# Side-chain chemistry of a minibinder against a bacterial peptidyl-prolyl isomerase

This site on a bacterial peptidyl-prolyl cis-trans isomerase mixes aromatic and aliphatic side chains with polar loops and charges of both signs. A binder has to cover the greasy surface while making up for the water it strips from the polar groups nearby. Here the candidate is a helical minibinder of 64 residues.

Target sequence: MRSNHLFTQLLLILCSTFMVNTAFAAETKALIKTNLGDIMVELYPEQAPLSVANFINYVERDFYSGIIFHRVIPGFMAQTGGFNENLEKQISGKPVINEANNGLSNERGTLALARTNNPNSATSQFFINLKNNNFLNRSGSSPLQAGYAVFGRVVAGMDVVDKIAKQPTGKKKYYSDVPLTNIVIESITMLK

Starting binder sequence: DEEELLMLIFILDFALQEGDLDIEVNEELAEKIKELGKKYPKLSKKVKEVLEWFEDFKKEKGFI

Backbone model:
């Protein structure tokens, strides 16, 4: 009688510990539909909770529909999230705190928030790294060393991103490295 | 190095897109870009373009 009760208590404790230890973080994915094809991204809400919440907030308000990739530098990055098809800057919201101390690196295919020299100035704009850009990682406490906060990565459609990187670019108005034919985000949607 | 120069150009370009009026910081960035730009002729067009935009920005905003 006592040995069965004690064994039952030990088994419940082990099961409880095991279930806690095997809990999986839910995957958080978004589909970026463009006029050049689809890009599926995985977001990192555990490592970059504020940056991911900021991005999802823009996605859920349909902010990115009609926004172009306005700066594309082959061998570096492709940047979007700020300008419509007429190169008119879109009004964005409050800045988000820089999460570049999260242990994620600016590797090829990662998404990071664009910002001014103020590390805490990012709003709607993000870029996709076209190569390993380790010089964008946090290297210290000064504004220039604060790094760029990685908050996701491409999990399908990196061939679409590479196609974006190959488009001819030029100067439009004051802006350099602008794709000569607009590359338009048709929509961004959160997947289940 | 060349990646450092590219990062400085990226930062100043974004500041100009946002209409950032922190002229002291942007002047410091522009001076570093000028200095490093002499060493990396592959980026000379990007250096020229961002520095010309900064001059036009300063004139438009009444700083010069």
């Amino acid at each position: 009688m006592r040995s069965n009760h004690l064994f039952t208590q030990l088994l419940l404790i082990l099961c409880s510990t095991f279930m806690v230890n095997t809990a999986f973080a839910a995957e958080t994915k978004a589909l970026i539909k463009t006029n050049l094809g689809d890009i599926m991204v995985e977001l990192y809400p555990e490592q970059a909770p504020l940056s991911v919440a900021n991005f999802i907030n823009y996605v859920e308000r349909d902010f990115y529909s009609g926004i172009i990739f306005h700066r594309v530098i082959p061998g570096f990055m492709a940047q979007t999230g700020g300008f419509n098809e007429n190169l008119e800057k879109q009004i964005s919201g409050k800045p988000v705190i820089n999460e570049a101390n999260n242990g994620l690196s600016n590797e090829r295919g990662t998404l990071a928030l664009a910002r001014t020299n103020n590390p805490n100035s990012a709003t709607s704009q993000f870029f996709i790294n076209l190569k390993n850009n380790n010089f964008l990682n946090r290297s210290g406490s000064s504004p220039l060393q604060a790094g760029y906060a990685v908050f996701g990565r491409v999990v399908a459609g990196m061939d679409v991103v590479d196609k974006i990187a190959k488009q001819p670019t030029g100067k439009k108005k004051y802006y350099s490295d602008v794709p000569l034919t607009n590359i338009v985000i048709e929509s961004i949607t959160m997947l289940k | 190095d060349e990646e450092e120069l590219l990062m400085l150009i990226f930062i100043l370009d974004f500041a100009l897109q946002e209409g950032d009026l922190d002229i002291e910081v942007n002047e410091e960035l522009a001076e570093k870009i000028k200095e490093l730009g002499k060493k990396y002729p592959k980026l000379s067009k990007k250096v020229k373009e961002v520095l010309e935009w900064f001059e036009d920005f300063k004139k438009e905003k009444g700083f010069i």

All structures and outcomes here are computed predictions, not laboratory measurements.

In the starting model, binder helix 1 supplies most of the interface. Its Leu6, Met7 and Phe10 cover a hydrophobic patch that includes target Phe76, Met77, Phe127 and Phe135. Helix 2 reaches target Asn117, and helix 3 runs along the target loop from Tyr174 to Asp177. Each trial makes one mutation in the working design, the best-ranked sequence up to that point.

## Leu29Ile

Leu29Ile, in binder helix 2, is predicted to improve binding. The leucine only grazes target Leu144, whereas the isoleucine rests against target Asn117, which binder Ile11 and Val25 also contact. The two side chains are isomers, so the gain probably comes from shape: branching at the beta carbon may put the same hydrophobic bulk where the loop can meet it. Ile29 joins the working design.

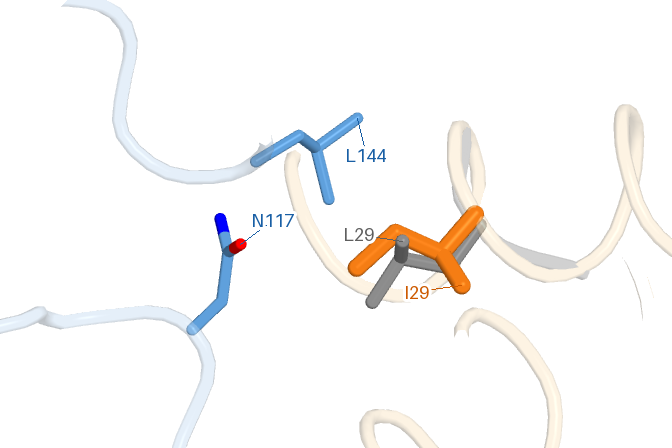
Leu29Ile beside target Asn117 and Leu144, with the old side chain in gray, the new one in orange and target residues in blue. The close-ups each come from a single predicted structure, whose polar contacts are dashed; the text follows the consensus of the predictions, so the two can differ.

## Lys46Leu

With Lys46Leu in helix 3, the design ranks far worse. The lysine lies against target Ile73 and forms a salt bridge with target Asp177. Leucine keeps the nonpolar contact but cannot pair with the carboxylate, which is the likeliest cause of the drop. Other changes may add to it: despite some new packing elsewhere, binder Val25 and Ile29 leave target Asn117, and binder Glu3 loses its salt bridge to target Lys131. Lys46 stays.

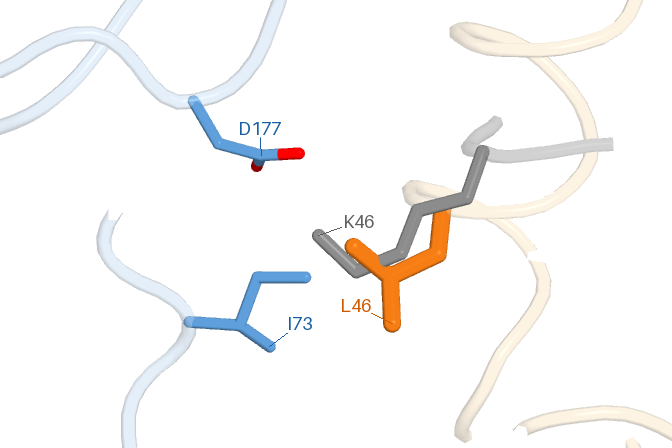
Lys46Leu with target Ile73 and Asp177.

## Glu3Lys

The predicted effect of Glu3Lys, near the start of helix 1, is negative. Either side chain can lean on target Phe135, but only glutamate pairs with target Lys131. Reversing the charge removes that attraction and may introduce some repulsion, so the working design keeps its glutamate.

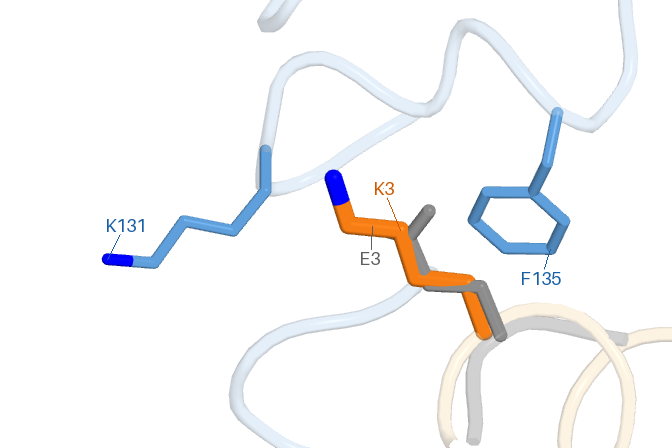
Glu3Lys with target Lys131 and Phe135.

## Ile9Trp

Ile9Trp, in helix 1, leaves predicted binding about the same. Isoleucine sits at the margin of the interface, just brushing target Arg71, and the larger indole reaches target Ile73. Binder Asp56 also gains a hydrogen bond to target Tyr174. Against that, binder Glu3 loses its salt bridge, and binder Asp13 loses its packing against target Arg71. The gains and losses may simply cancel, and the mutation is not carried forward.

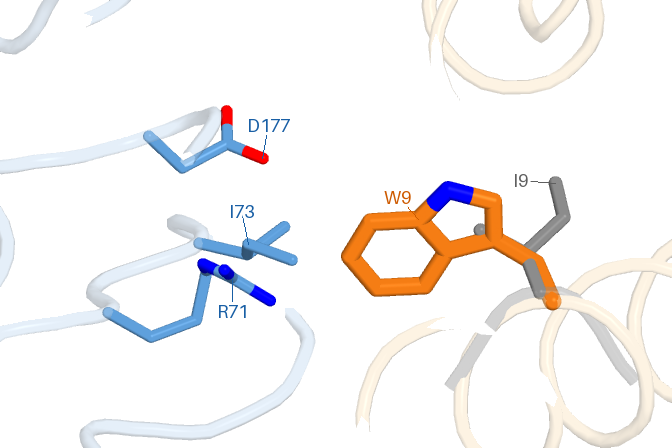
Ile9Trp with target Arg71, Ile73 and Asp177.

## Phe14Trp

Phe14Trp, further along helix 1, ranks far worse. The phenyl ring nestles against target Ala114, Arg115, Thr116 and Gln125. With tryptophan, the prediction gives no reliable placement, so there are no new contacts to interpret. A reasonable guess is that the fused rings are too bulky for the space phenylalanine occupies. Phe14 is retained.

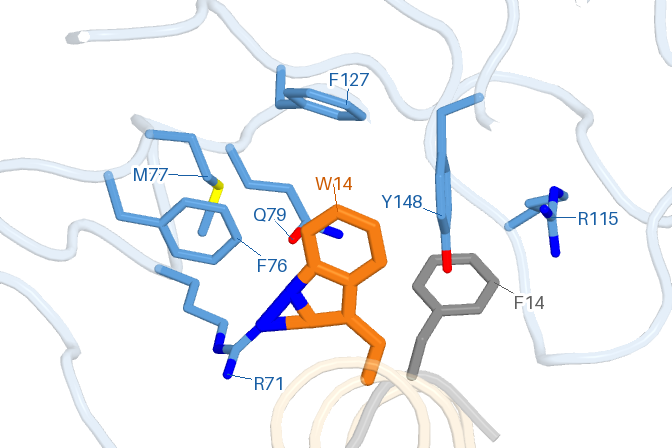
Phe14Trp amid target residues including Arg71, Phe76, Met77, Arg115 and Phe127.

## Asp13Asn

Asp13Asn, also in helix 1, is predicted to impair binding. Aspartate both lies against target Arg71 and forms a salt bridge with it. Asparagine, nearly the same shape but neutral, keeps only the packing, which points to the charge as the useful feature. Nearby, binder Gln17 gains a hydrogen bond to target Gln125 and loses contact with target Tyr175. The aspartate remains.

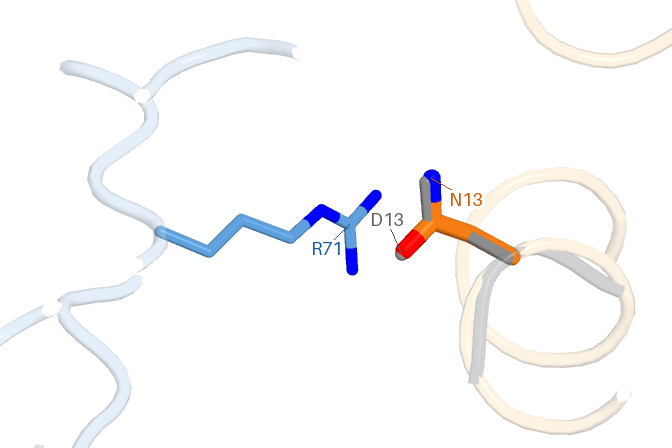
Asp13Asn next to target Arg71.

## Phe14Ser

The design carrying Phe14Ser ranks worse. Serine makes a hydrogen bond to target Arg71 but gives up the ring's packing against target Ala114, Arg115, Thr116 and Gln125. The salt bridge from binder Glu3 also disappears. A small polar group apparently cannot replace the surface that a phenyl ring buries, and the mutation is dropped.

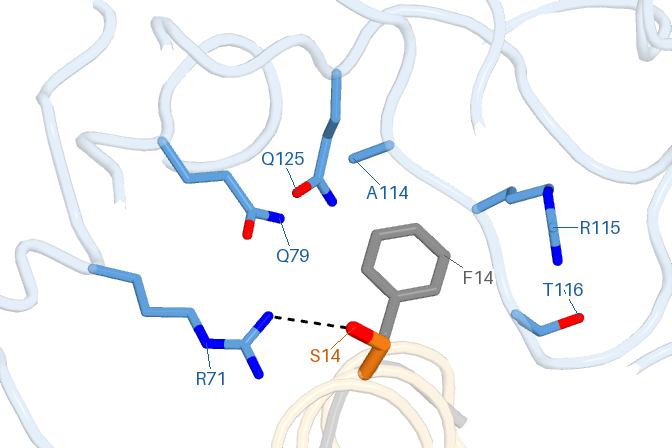
Phe14Ser with target Arg71, Gln79, Ala114, Arg115, Thr116 and Gln125.

## Trp53Ile

For Trp53Ile, in helix 3, the predicted effect is negative. The indole spans target Tyr174 and Tyr175, while isoleucine touches target Lys171 and Tyr174 and leaves Tyr175 behind. Binder Glu49 also loses its hydrogen bond to target Ser176 and ends up near the like charge of target Asp177. A broad aromatic face seems to seat this helix on the loop better than a compact aliphatic group does, so Trp53 stays.

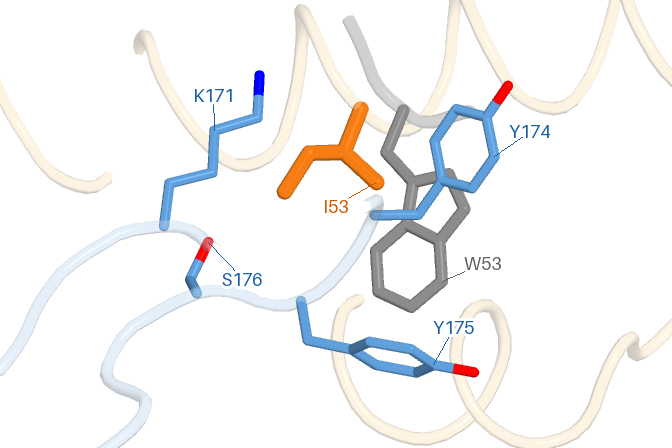
Trp53Ile with target Lys171, Tyr174, Tyr175 and Ser176.

## Ala15His

Ala15His, in helix 1, is predicted to impair binding. Alanine scarcely reaches target Thr116, whereas histidine lies against target Thr116 and Asn117 and hydrogen-bonds to the latter's backbone. Those additions alone do not explain the result. However, binder Ile29 loses its own contact with target Asn117, so the imidazole may be displacing better packing, or paying a price to shed its water. Alanine is kept.

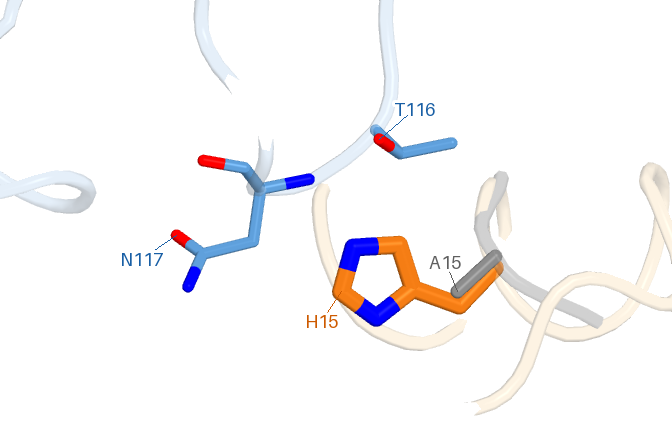
Ala15His beside target Thr116 and Asn117.

## Phe14Leu

Phe14Leu ranks worse than the working design. Leucine still meets target Ala114 and Arg115 but falls short of Thr116 and Gln125. Taken with serine and tryptophan, this suggests that the position selects for size and shape as well as hydrophobicity. Phenylalanine appears to fill the space without overfilling it, and it stays.

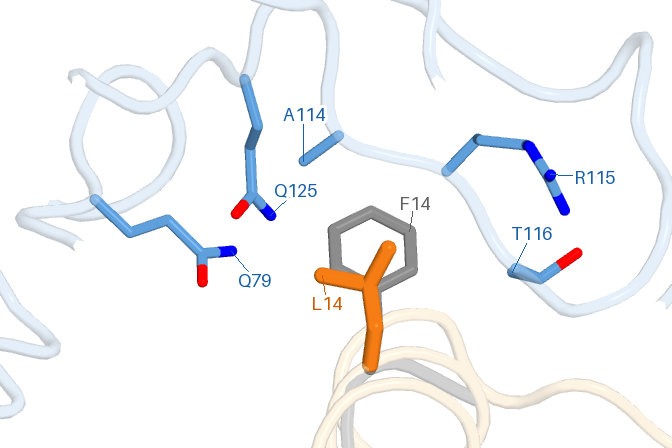
Phe14Leu with target Gln79, Ala114, Arg115, Thr116 and Gln125.

## Ile9Glu

Ile9Glu has a strongly negative predicted effect. Like isoleucine, glutamate makes only glancing contact with target Arg71, and no salt bridge forms. The losses are in helix 3, where binder Lys46 no longer pairs with target Asp177 and binder Glu49 no longer hydrogen-bonds to target Ser176. Since tryptophan is tolerated here, charge is a likelier culprit than size: the new carboxylate may compete for binder Lys46 or be poorly solvated. Ile9 remains.

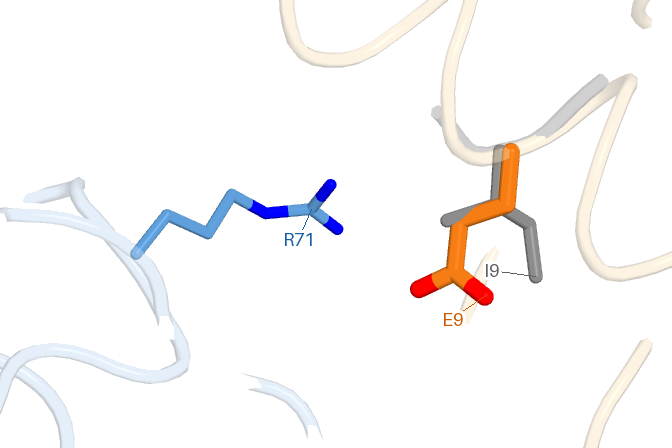
Ile9Glu near target Arg71.

## Glu3Phe

Glu3Phe is predicted to impair binding severely. Phenylalanine keeps the contact with target Phe135 but, like lysine, forfeits the salt bridge to target Lys131. Both replacements therefore argue for an acid here. The contacts do not explain why phenylalanine costs more than a charge reversal, and the bridge is probably only part of the story, since it also disappears with Ile9Trp at no net cost. Glu3 is retained.

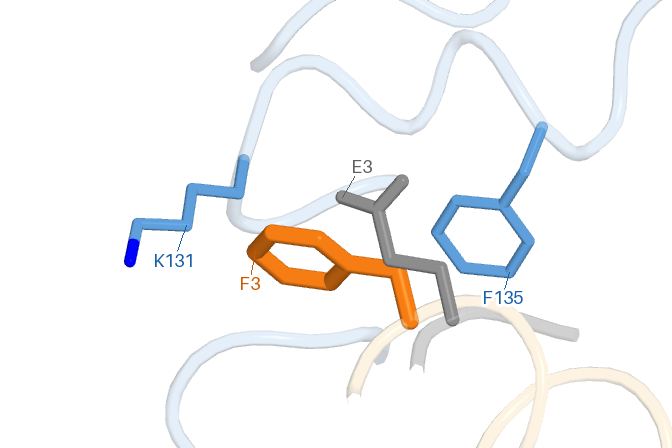
Glu3Phe with target Lys131 and Phe135.

## Trp53Tyr

With Trp53Tyr, the design ranks worse. Tyrosine holds on to target Tyr174 but, like isoleucine, misses target Tyr175. Aromatic character alone thus seems insufficient, and the breadth of the indole is probably what lets it engage both target rings. The working design keeps tryptophan.

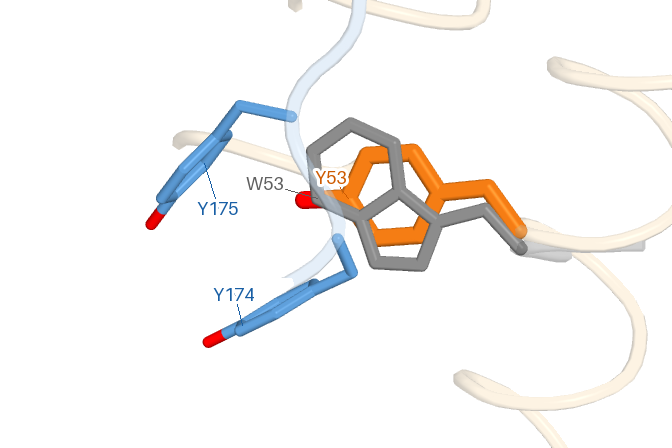
Trp53Tyr beside target Tyr174 and Tyr175.

## Glu4Lys

The predicted effect of Glu4Lys, early in helix 1, is positive. Neither side chain has a persistent contact with the target, so direct interactions do not explain the gain. Binder Gln17 picks up a hydrogen bond to target Gln125, although that bond also appears with Asp13Asn, which ranks worse. One possibility is that a lysine eases repulsion within the binder's very acidic N-terminus. Lys4 joins Ile29 in the working design.

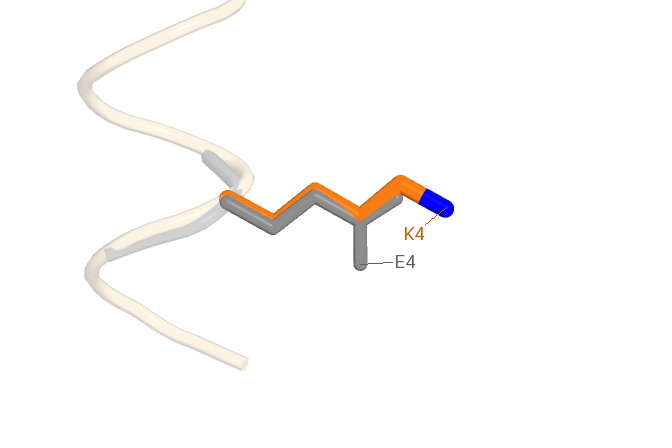
Glu4Lys on the binder, with no target residue close enough to be drawn.

## Gln17Asn

Gln17Asn, in helix 1, ranks far worse. Glutamine hydrogen-bonds to target His70 and Gln125 while lying against target Phe83 and Tyr175. Asparagine carries the same amide on a chain one methylene shorter and keeps only the Tyr175 contact, so reach is probably what matters. Helix 3 loses packing too, with binder Lys46, Glu49 and Trp53 leaving target Ile73, Lys171 and Tyr175, respectively. Gln17 stays.

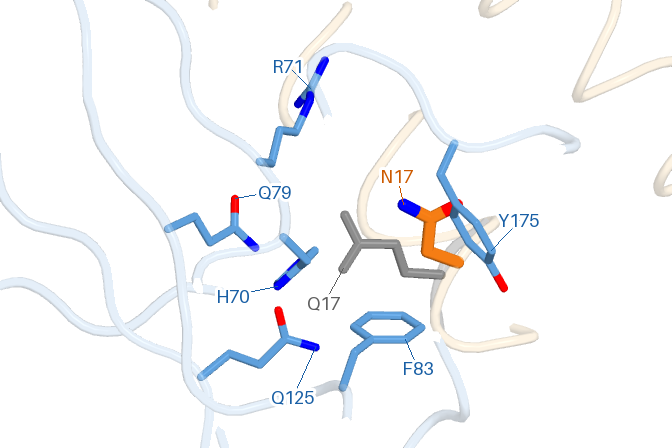
Gln17Asn with target His70, Arg71, Gln79, Phe83, Gln125 and Tyr175.

## Leu29Ile/Glu4Lys and the target's preferences

The best design of the series is Leu29Ile/Glu4Lys, which ranks far better than the start and has a confidently predicted interface.

Its sequence: DEEKLLMLIFILDFALQEGDLDIEVNEEIAEKIKELGKKYPKLSKKVKEVLEWFEDFKKEKGFI

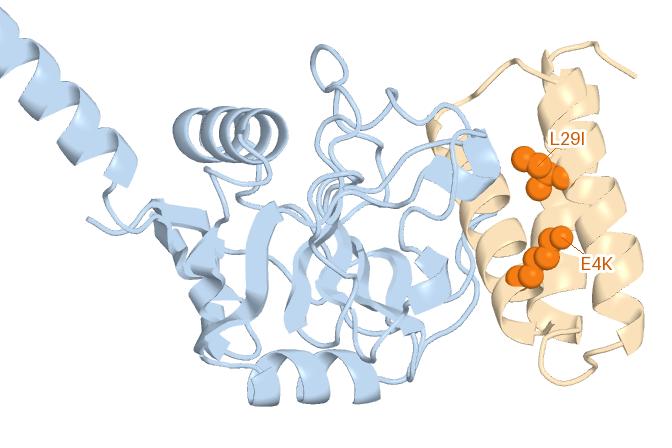
The whole complex, with the target in pale blue, the binder in pale orange and the side chains of Leu29Ile/Glu4Lys as orange spheres.

The predictions favor a binder whose helix 1 carries the interface with closely fitted side chains. That means phenylalanine at position 14, against the target's Ala114 to Thr116 stretch, and glutamine at 17, long enough to reach target His70 and Gln125. Binder Leu6, Met7 and Phe10 cover the hydrophobic patch, though no trial varies them. Support comes from tryptophan at 53, across target Tyr174 and Tyr175, and isoleucine at 29, against target Asn117.

Around this packing, the predictions favor complementary charges: acids at binder positions 3 and 13 for target Lys131 and Arg71, and lysine at 46 for target Asp177. Away from the interface, lysine is preferred to glutamate at binder position 4. They disfavor removing the paired charges, resizing binder residue 14, shrinking 17 or 53, placing glutamate at 9, or replacing the small alanine at 15 with histidine, even when the replacement makes new contacts of its own.